Substitutions in a minibinder against a bacterial DUF1642 protein

The target is a bacterial DUF1642 domain-containing protein, of which the sequence below may be a single domain. The site spans helices, strands and loops, and mixes aromatic side chains with basic and other polar ones. The binder is a 66-residue minibinder.

Target: MALDFKYVRIQGKELARNTMHAKGVFSMCWQLIQNDVMDEEDSDLYKEIDSWFAEVLPFPPQCKRQESVVCWFKTENSDEMMKMIRPALWLLERYNHPYYVVYTNTPGEIVYEDQYQIVAKADGYLQIDDLQESWSPEDE

Starting design: RLDVAGLSKEEMKETIKVIKKMAKEAGNEKLEKSAKNFLDIGSLPADEFDDAFDYVVEKFDDYFFN

Structure prediction before any mutation:
Amino acid sequence: MALDFKYVRIQGKELARNTMHAKGVFSMCWQLIQNDVMDEEDSDLYKEIDSWFAEVLPFPPQCKRQESVVCWFKTENSDEMMKMIRPALWLLERYNHPYYVVYTNTPGEIVYEDQYQIVAKADGYLQIDDLQESWSPEDE
Amino acid sequence: RLDVAGLSKEEMKETIKVIKKMAKEAGNEKLEKSAKNFLDIGSLPADEFDDAFDYVVEKFDDYFFN
């Protein structure tokens, strides 16, 4: 199956602090935990999901705080990543937190790349070329 | 106020460890838990790690300096 878009990001509506782009899926889940809205069982489930990603998503060593960057997953290698993240999407839905699965071929200047991800400069609004999946409480 | 510009991932973690200790000594259980939650992060993409860090620093600043 040919993929039309090279990069995918799962994001919400709220902007990440001091940026012009929406928070990503990991930030949204951690914010629910920080706001004490997740019960203990759901928090433990998310932490298990998070540990799966810790093995495959290295933090780029050259990235430092306050660099204006954004991370995208690569669609070519994303099948496992998307399957692993699906339970986190169910958690967002359970806690009425909207999300959007967005795609691009124009991520901006890439400053880091590995097998599963890129990090690109984000000095403005993200270029979103397609939206294939979303969820919001109003859609229920 | 802490100078937090340009910190590496490891330096951000060390900063949060200090915040956690200060929150515990002050009896601020909510800030202590927020710092612990940050230190429990296994994986966050670079832009999302900054956002999580800034959350805890904002709560620290609000408690100790405002």

At the start, the binder's third helix and the loop before it make most of the contacts, meeting target F26, W30 and F59 as well as target R9, R17, K23 and R65. All structures and outcomes here are computational predictions, and binding has not been measured.

The first variant carries Y55→D in the binder's third helix, and the calculation rates it about level with the starting design. The tyrosine rests against target R17, Q31 and Q34, whereas the aspartate forms a salt bridge with R17 and a hydrogen bond with Q34. These polar contacts may make up for the missing ring. The starting design remains the running best.

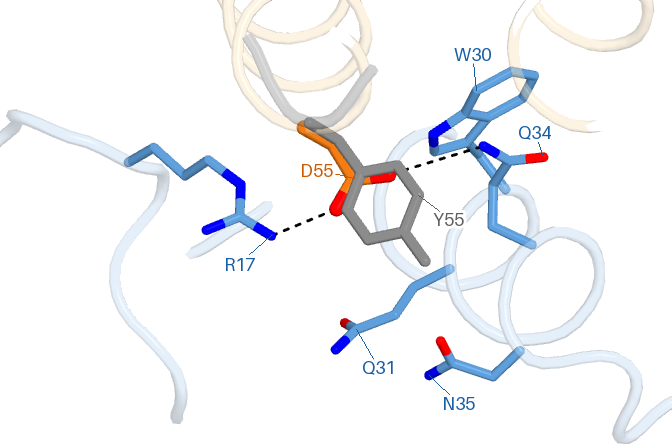
Binder Y55→D near target R17, W30, Q31 and Q34, with the old side chain in gray, the new one in orange and target residues in blue. Dashes in these pictures mark polar contacts in a single prediction; the text follows the consensus of the predictions, so the two can differ.

L44→T, in the loop before the third helix, is favored by the calculation and becomes the running best. The leucine lies against target F26 and W30, while the smaller, polar threonine only grazes target F26, D50 and F59. Elsewhere, binder D54 gains a hydrogen bond to target N18. Reduced packing does not itself explain the gain, though a smaller residue may let its neighbors settle better.

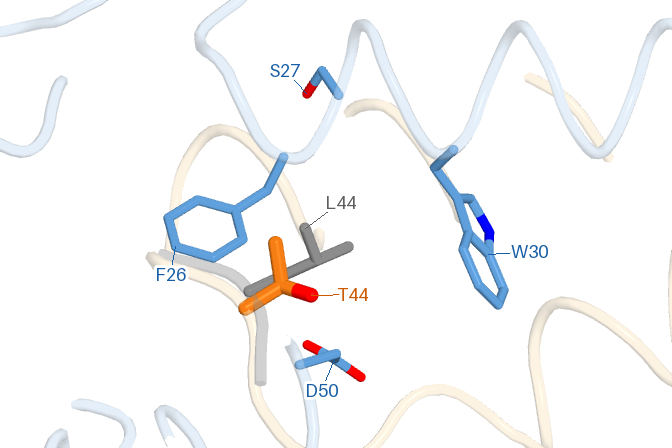
Binder L44→T with target F26, S27, W30 and D50.

At the next loop position, P45→D is expected to hurt and is not kept. Both side chains contact target F26 and C71. Binder T44 gains a hydrogen bond to the backbone of target L57, but binder D54 loses its bond to target N18. A carboxylate is probably costly in such nonpolar surroundings, and the loop also gives up the rigidity of proline.

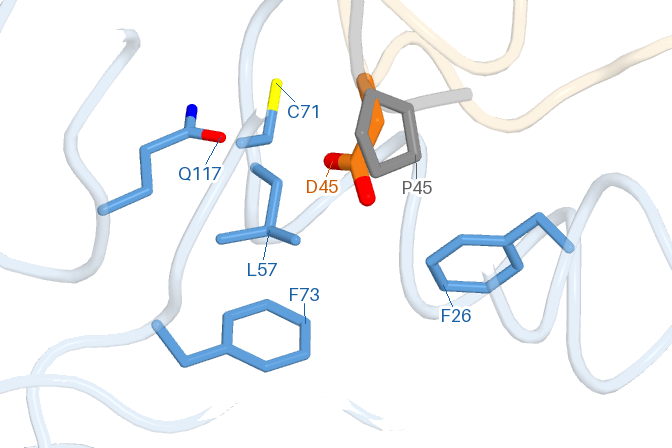
Binder P45→D beside target F26, L57, C71 and F73.

The calculation disfavors E48→I, in the third helix, relative to the running best. The glutamate hydrogen-bonds to the backbone of target F26 and S27 and to the S27 side chain. Isoleucine still touches both residues but can make none of these bonds, which likely accounts for the result. Binder D47 also loses its hydrogen bond to target H21.

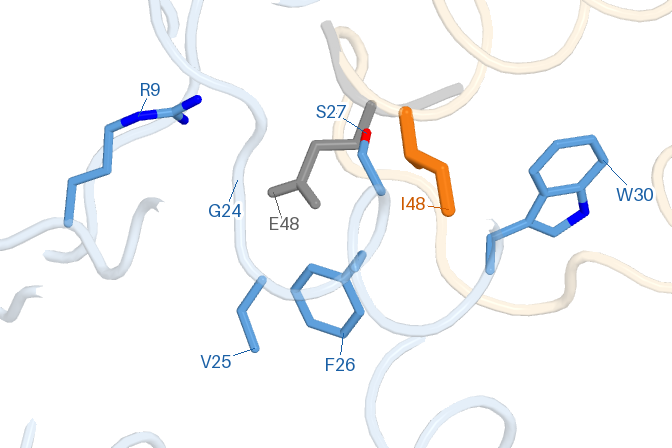
Binder E48→I with target G24, V25, F26 and S27.

A variant combining I41→L in the loop with A46→L in the third helix makes little predicted difference, and neither substitution is carried forward. Binder residue 41 stays against target W30. At position 46, alanine contacts target F59, P60 and C63, while leucine leaves P60 and reaches V69 and V119. Other contacts come and go, including a lost salt bridge between binder K33 and target D36. The two individual effects cannot be separated.

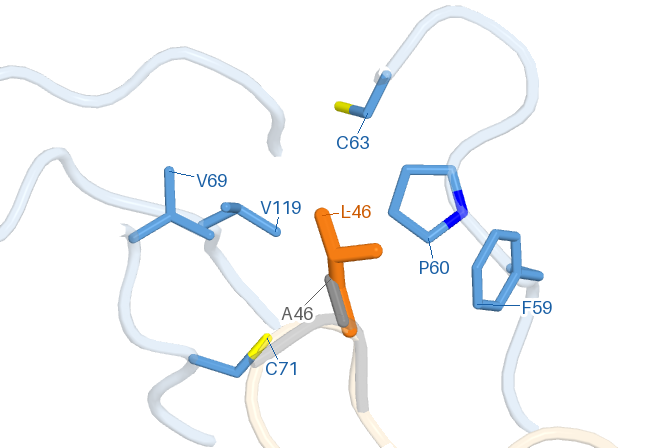
Binder A46→L among target F59, P60, C63, V69 and V119.

Made together in the third helix, D51→Y and Y55→S are disfavored by the calculation. Binder D51 forms a salt bridge with target K23 and hydrogen bonds with target S27 and the R17 backbone. Tyrosine replaces these with packing against target A16, K23, S27 and W30. Serine at binder position 55 exchanges the ring's contacts with target R17, Q31 and Q34 for a hydrogen bond to W30. Either change could be responsible, and both are dropped.

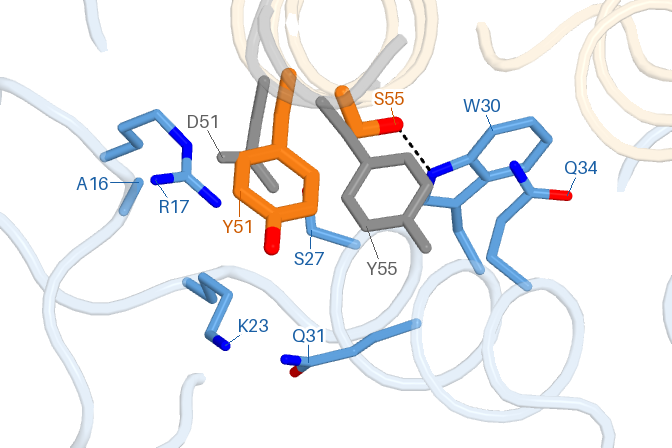
Binder D51→Y and Y55→S with target A16, R17, K23, S27, W30 and Q34.

F49→M, also in the third helix, is essentially neutral in the calculation, so the running best stands. Methionine contacts target F59 as the phenylalanine does, suggesting that a flexible nonpolar chain can stand in for the ring. Elsewhere, binder N37 gains contact with target W30, while hydrogen bonds to target Q34 and H21 are lost.

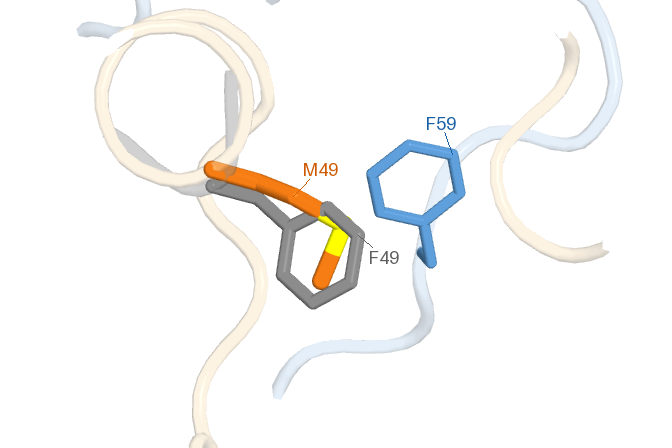
Binder F49→M next to target F59.

At the same position, F49→I is expected to hurt. Isoleucine also touches target F59, and no other contact changes, so the contacts do not explain the outcome. One possibility is that a side chain branched close to the backbone suits this helical position less well than phenylalanine or methionine.

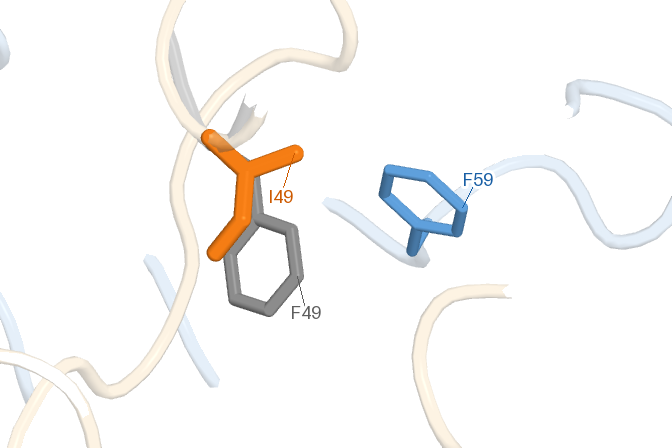
Binder F49→I next to target F59.

The loop substitution S43→H is disfavored against the running best. The serine touches target A54 and hydrogen-bonds to the backbone of target L57. Histidine loses that bond, although it spreads across target F26, F53, A54 and L57 and its backbone bonds to target D50. The broader contact may not repay the cost of placing a polar ring on a largely nonpolar patch.

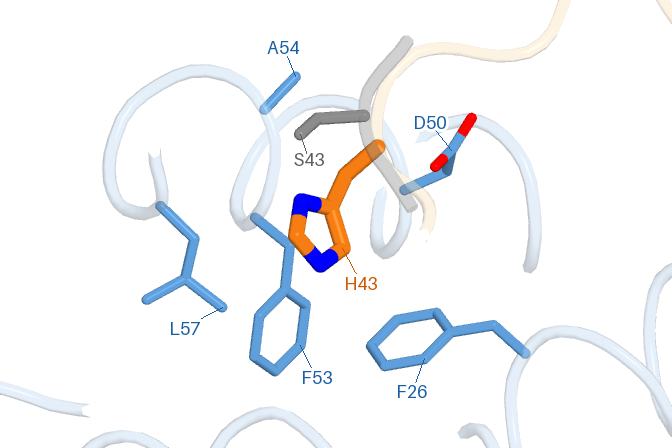
Binder S43→H with target F26, D50, F53, A54 and L57.

Pairing S43→F in the loop with D50→F in the binder's third helix is expected to help, and this variant becomes the running best. Binder F43 gives up the serine's bond to target L57, lies against target F26, D50, F53 and A54, and bonds through its backbone to target D50. At binder position 50, the aspartate contacts only target R65, whereas phenylalanine also reaches target F59, C63, K64 and V69. Greater burial of nonpolar surface is a plausible cause, but neither substitution can be credited alone.

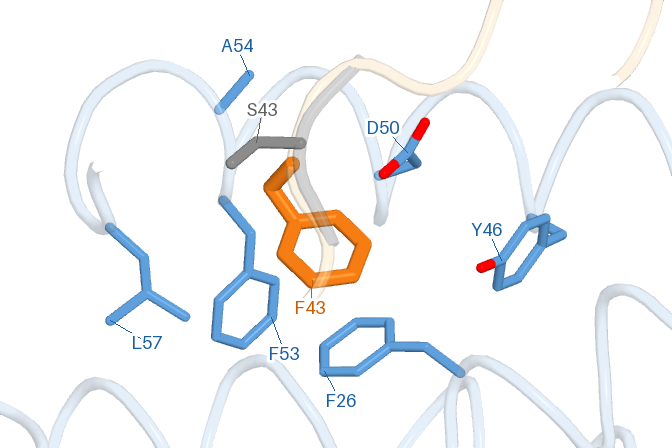
Binder S43→F with target F26, Y46, D50, F53 and A54.

S8→D, in the loop before the first helix, leaves the prediction about where it was and is not retained. The serine only brushes target K64, and the aspartate makes similarly faint contact with target C63 and K64. No salt bridge forms with the lysine, so this position appears to be peripheral.

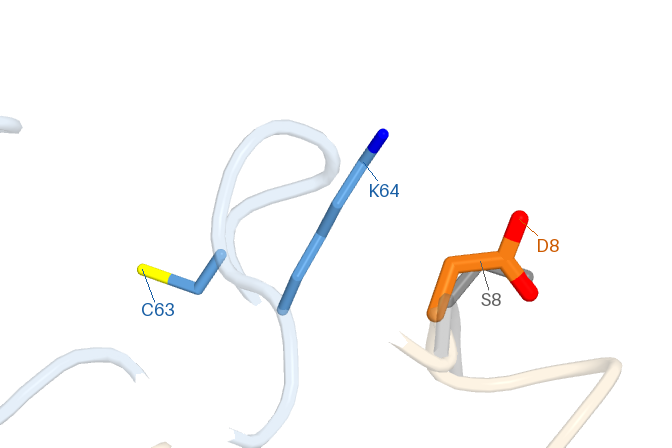
Binder S8→D near target C63 and K64.

Back in the third helix, Y55→K is strongly disfavored by the calculation. In the running best, the tyrosine lies against target R17, W30, Q31 and Q34. Lysine loses this packing and brings a positive charge close to target K23, whose salt bridge with binder D51 disappears. Since aspartate is tolerated here in the starting design, charge repulsion seems a likelier cause than loss of the ring alone.

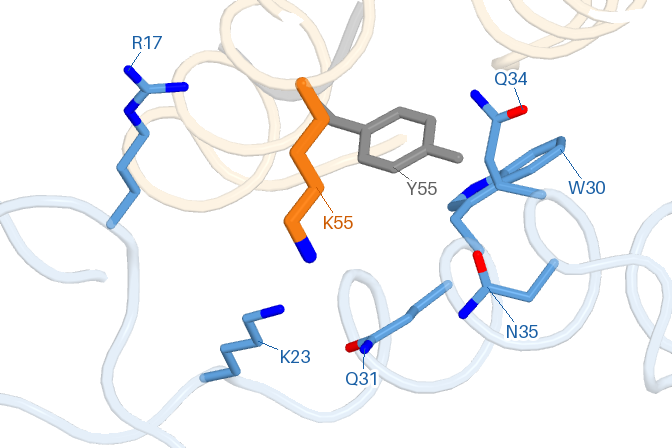
Binder Y55→K with target R17, K23, W30, Q31 and Q34.

E48→M is expected to hurt considerably. Methionine contacts target F26, S27 and W30, but forfeits the glutamate's hydrogen bonds to the backbone of target V25, F26 and S27 and to the S27 side chain. The bond from binder D47 to target H21 is again lost. Together with the isoleucine variant, this suggests that backbone amides at the start of this target helix need an acceptor, which nonpolar packing cannot replace.

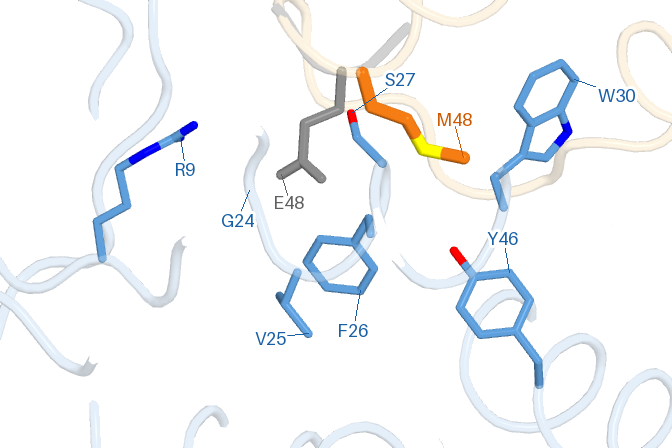
Binder E48→M with target G24, V25, F26, S27 and W30.

The calculation disfavors A46→G, at the start of the third helix. The alanine fits against target F59, P60 and C63, whereas glycine retains only a glancing contact with F59. Removing the methyl group probably leaves a gap and loosens the helix. This fits the earlier tolerance of leucine, which keeps nonpolar contact here.

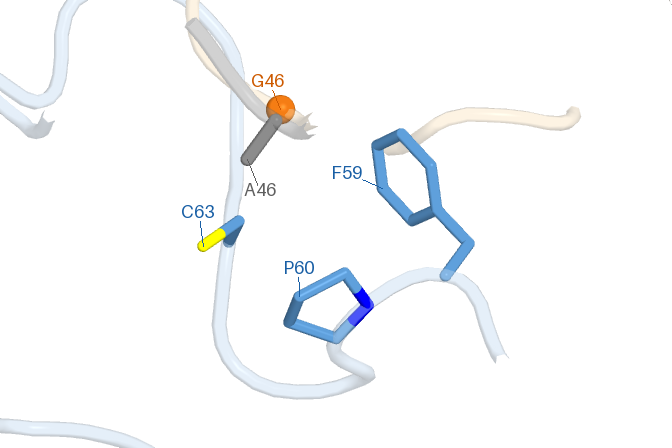
Binder A46→G beside target F59, P60 and C63.

D51→S is disfavored by a wide margin. The binder's aspartate touches target A16, hydrogen-bonds to the backbone of target R17 and pairs with target K23. Serine scarcely reaches target A16 and S27, and binder D47 and E48 also lose hydrogen bonds. As in the variant with tyrosine here, the carboxylate's polar contacts vanish, suggesting that they help hold the third helix in place.

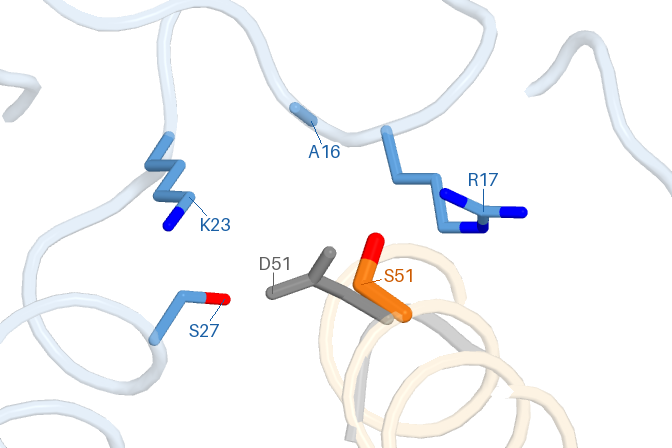
Binder D51→S with target A16, R17, K23 and S27.

In the first helix, K9→L is expected to help and is carried forward. Both side chains lie against target F59, and the only other change is that binder A46 loses contact with target C63. The contacts offer no clear explanation, although leucine may be a better neighbor than a charged lysine for an aromatic ring.

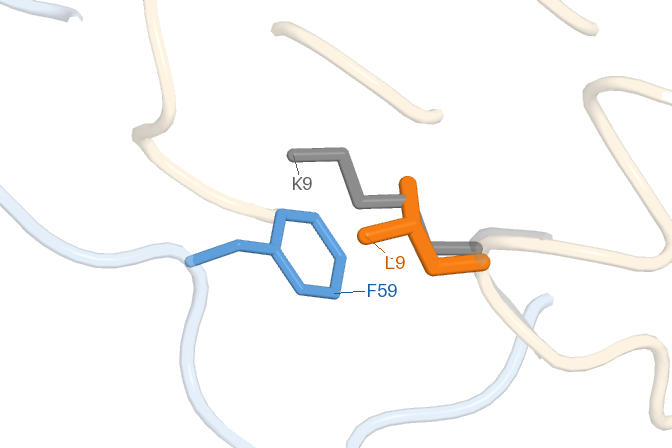
Binder K9→L next to target F59.

The best design overall carries K9→L, S43→F, L44→T and D50→F. The calculation strongly favors it over the starting design, and its interface is predicted with confidence.

Final design: RLDVAGLSLEEMKETIKVIKKMAKEAGNEKLEKSAKNFLDIGFTPADEFFDAFDYVVEKFDDYFFN

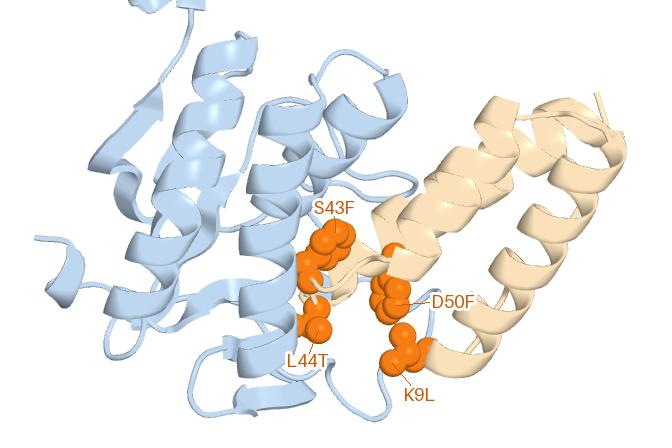
The final complex, with the target in pale blue, the binder in pale orange and side chains that differ from the start as orange spheres.

Against this target, the predictions favor a third helix with well-placed acidic side chains. The evidence is clearest for binder E48, which bonds to the target backbone from V25 to S27, and binder D51, which engages target R17 and K23. Binder D47, D54 and E58 form modelled salt bridges with target R9, R65 and R17, respectively, but are not varied. Binder position 55 accepts tyrosine or aspartate.

Around these polar anchors, the predictions favor nonpolar cover. On and near target F59, this comes from binder L9, A46 and F50, with phenylalanine or methionine at position 49. Target F26 is covered by binder P45 and F43, the latter assessed only alongside F50, while threonine is preferred to leucine at position 44. The calculation argues against nonpolar replacements at binder position 48, loss of the carboxylate at 51 and lysine at 55, as well as histidine at 43, aspartate at 45, glycine at 46 and isoleucine at 49.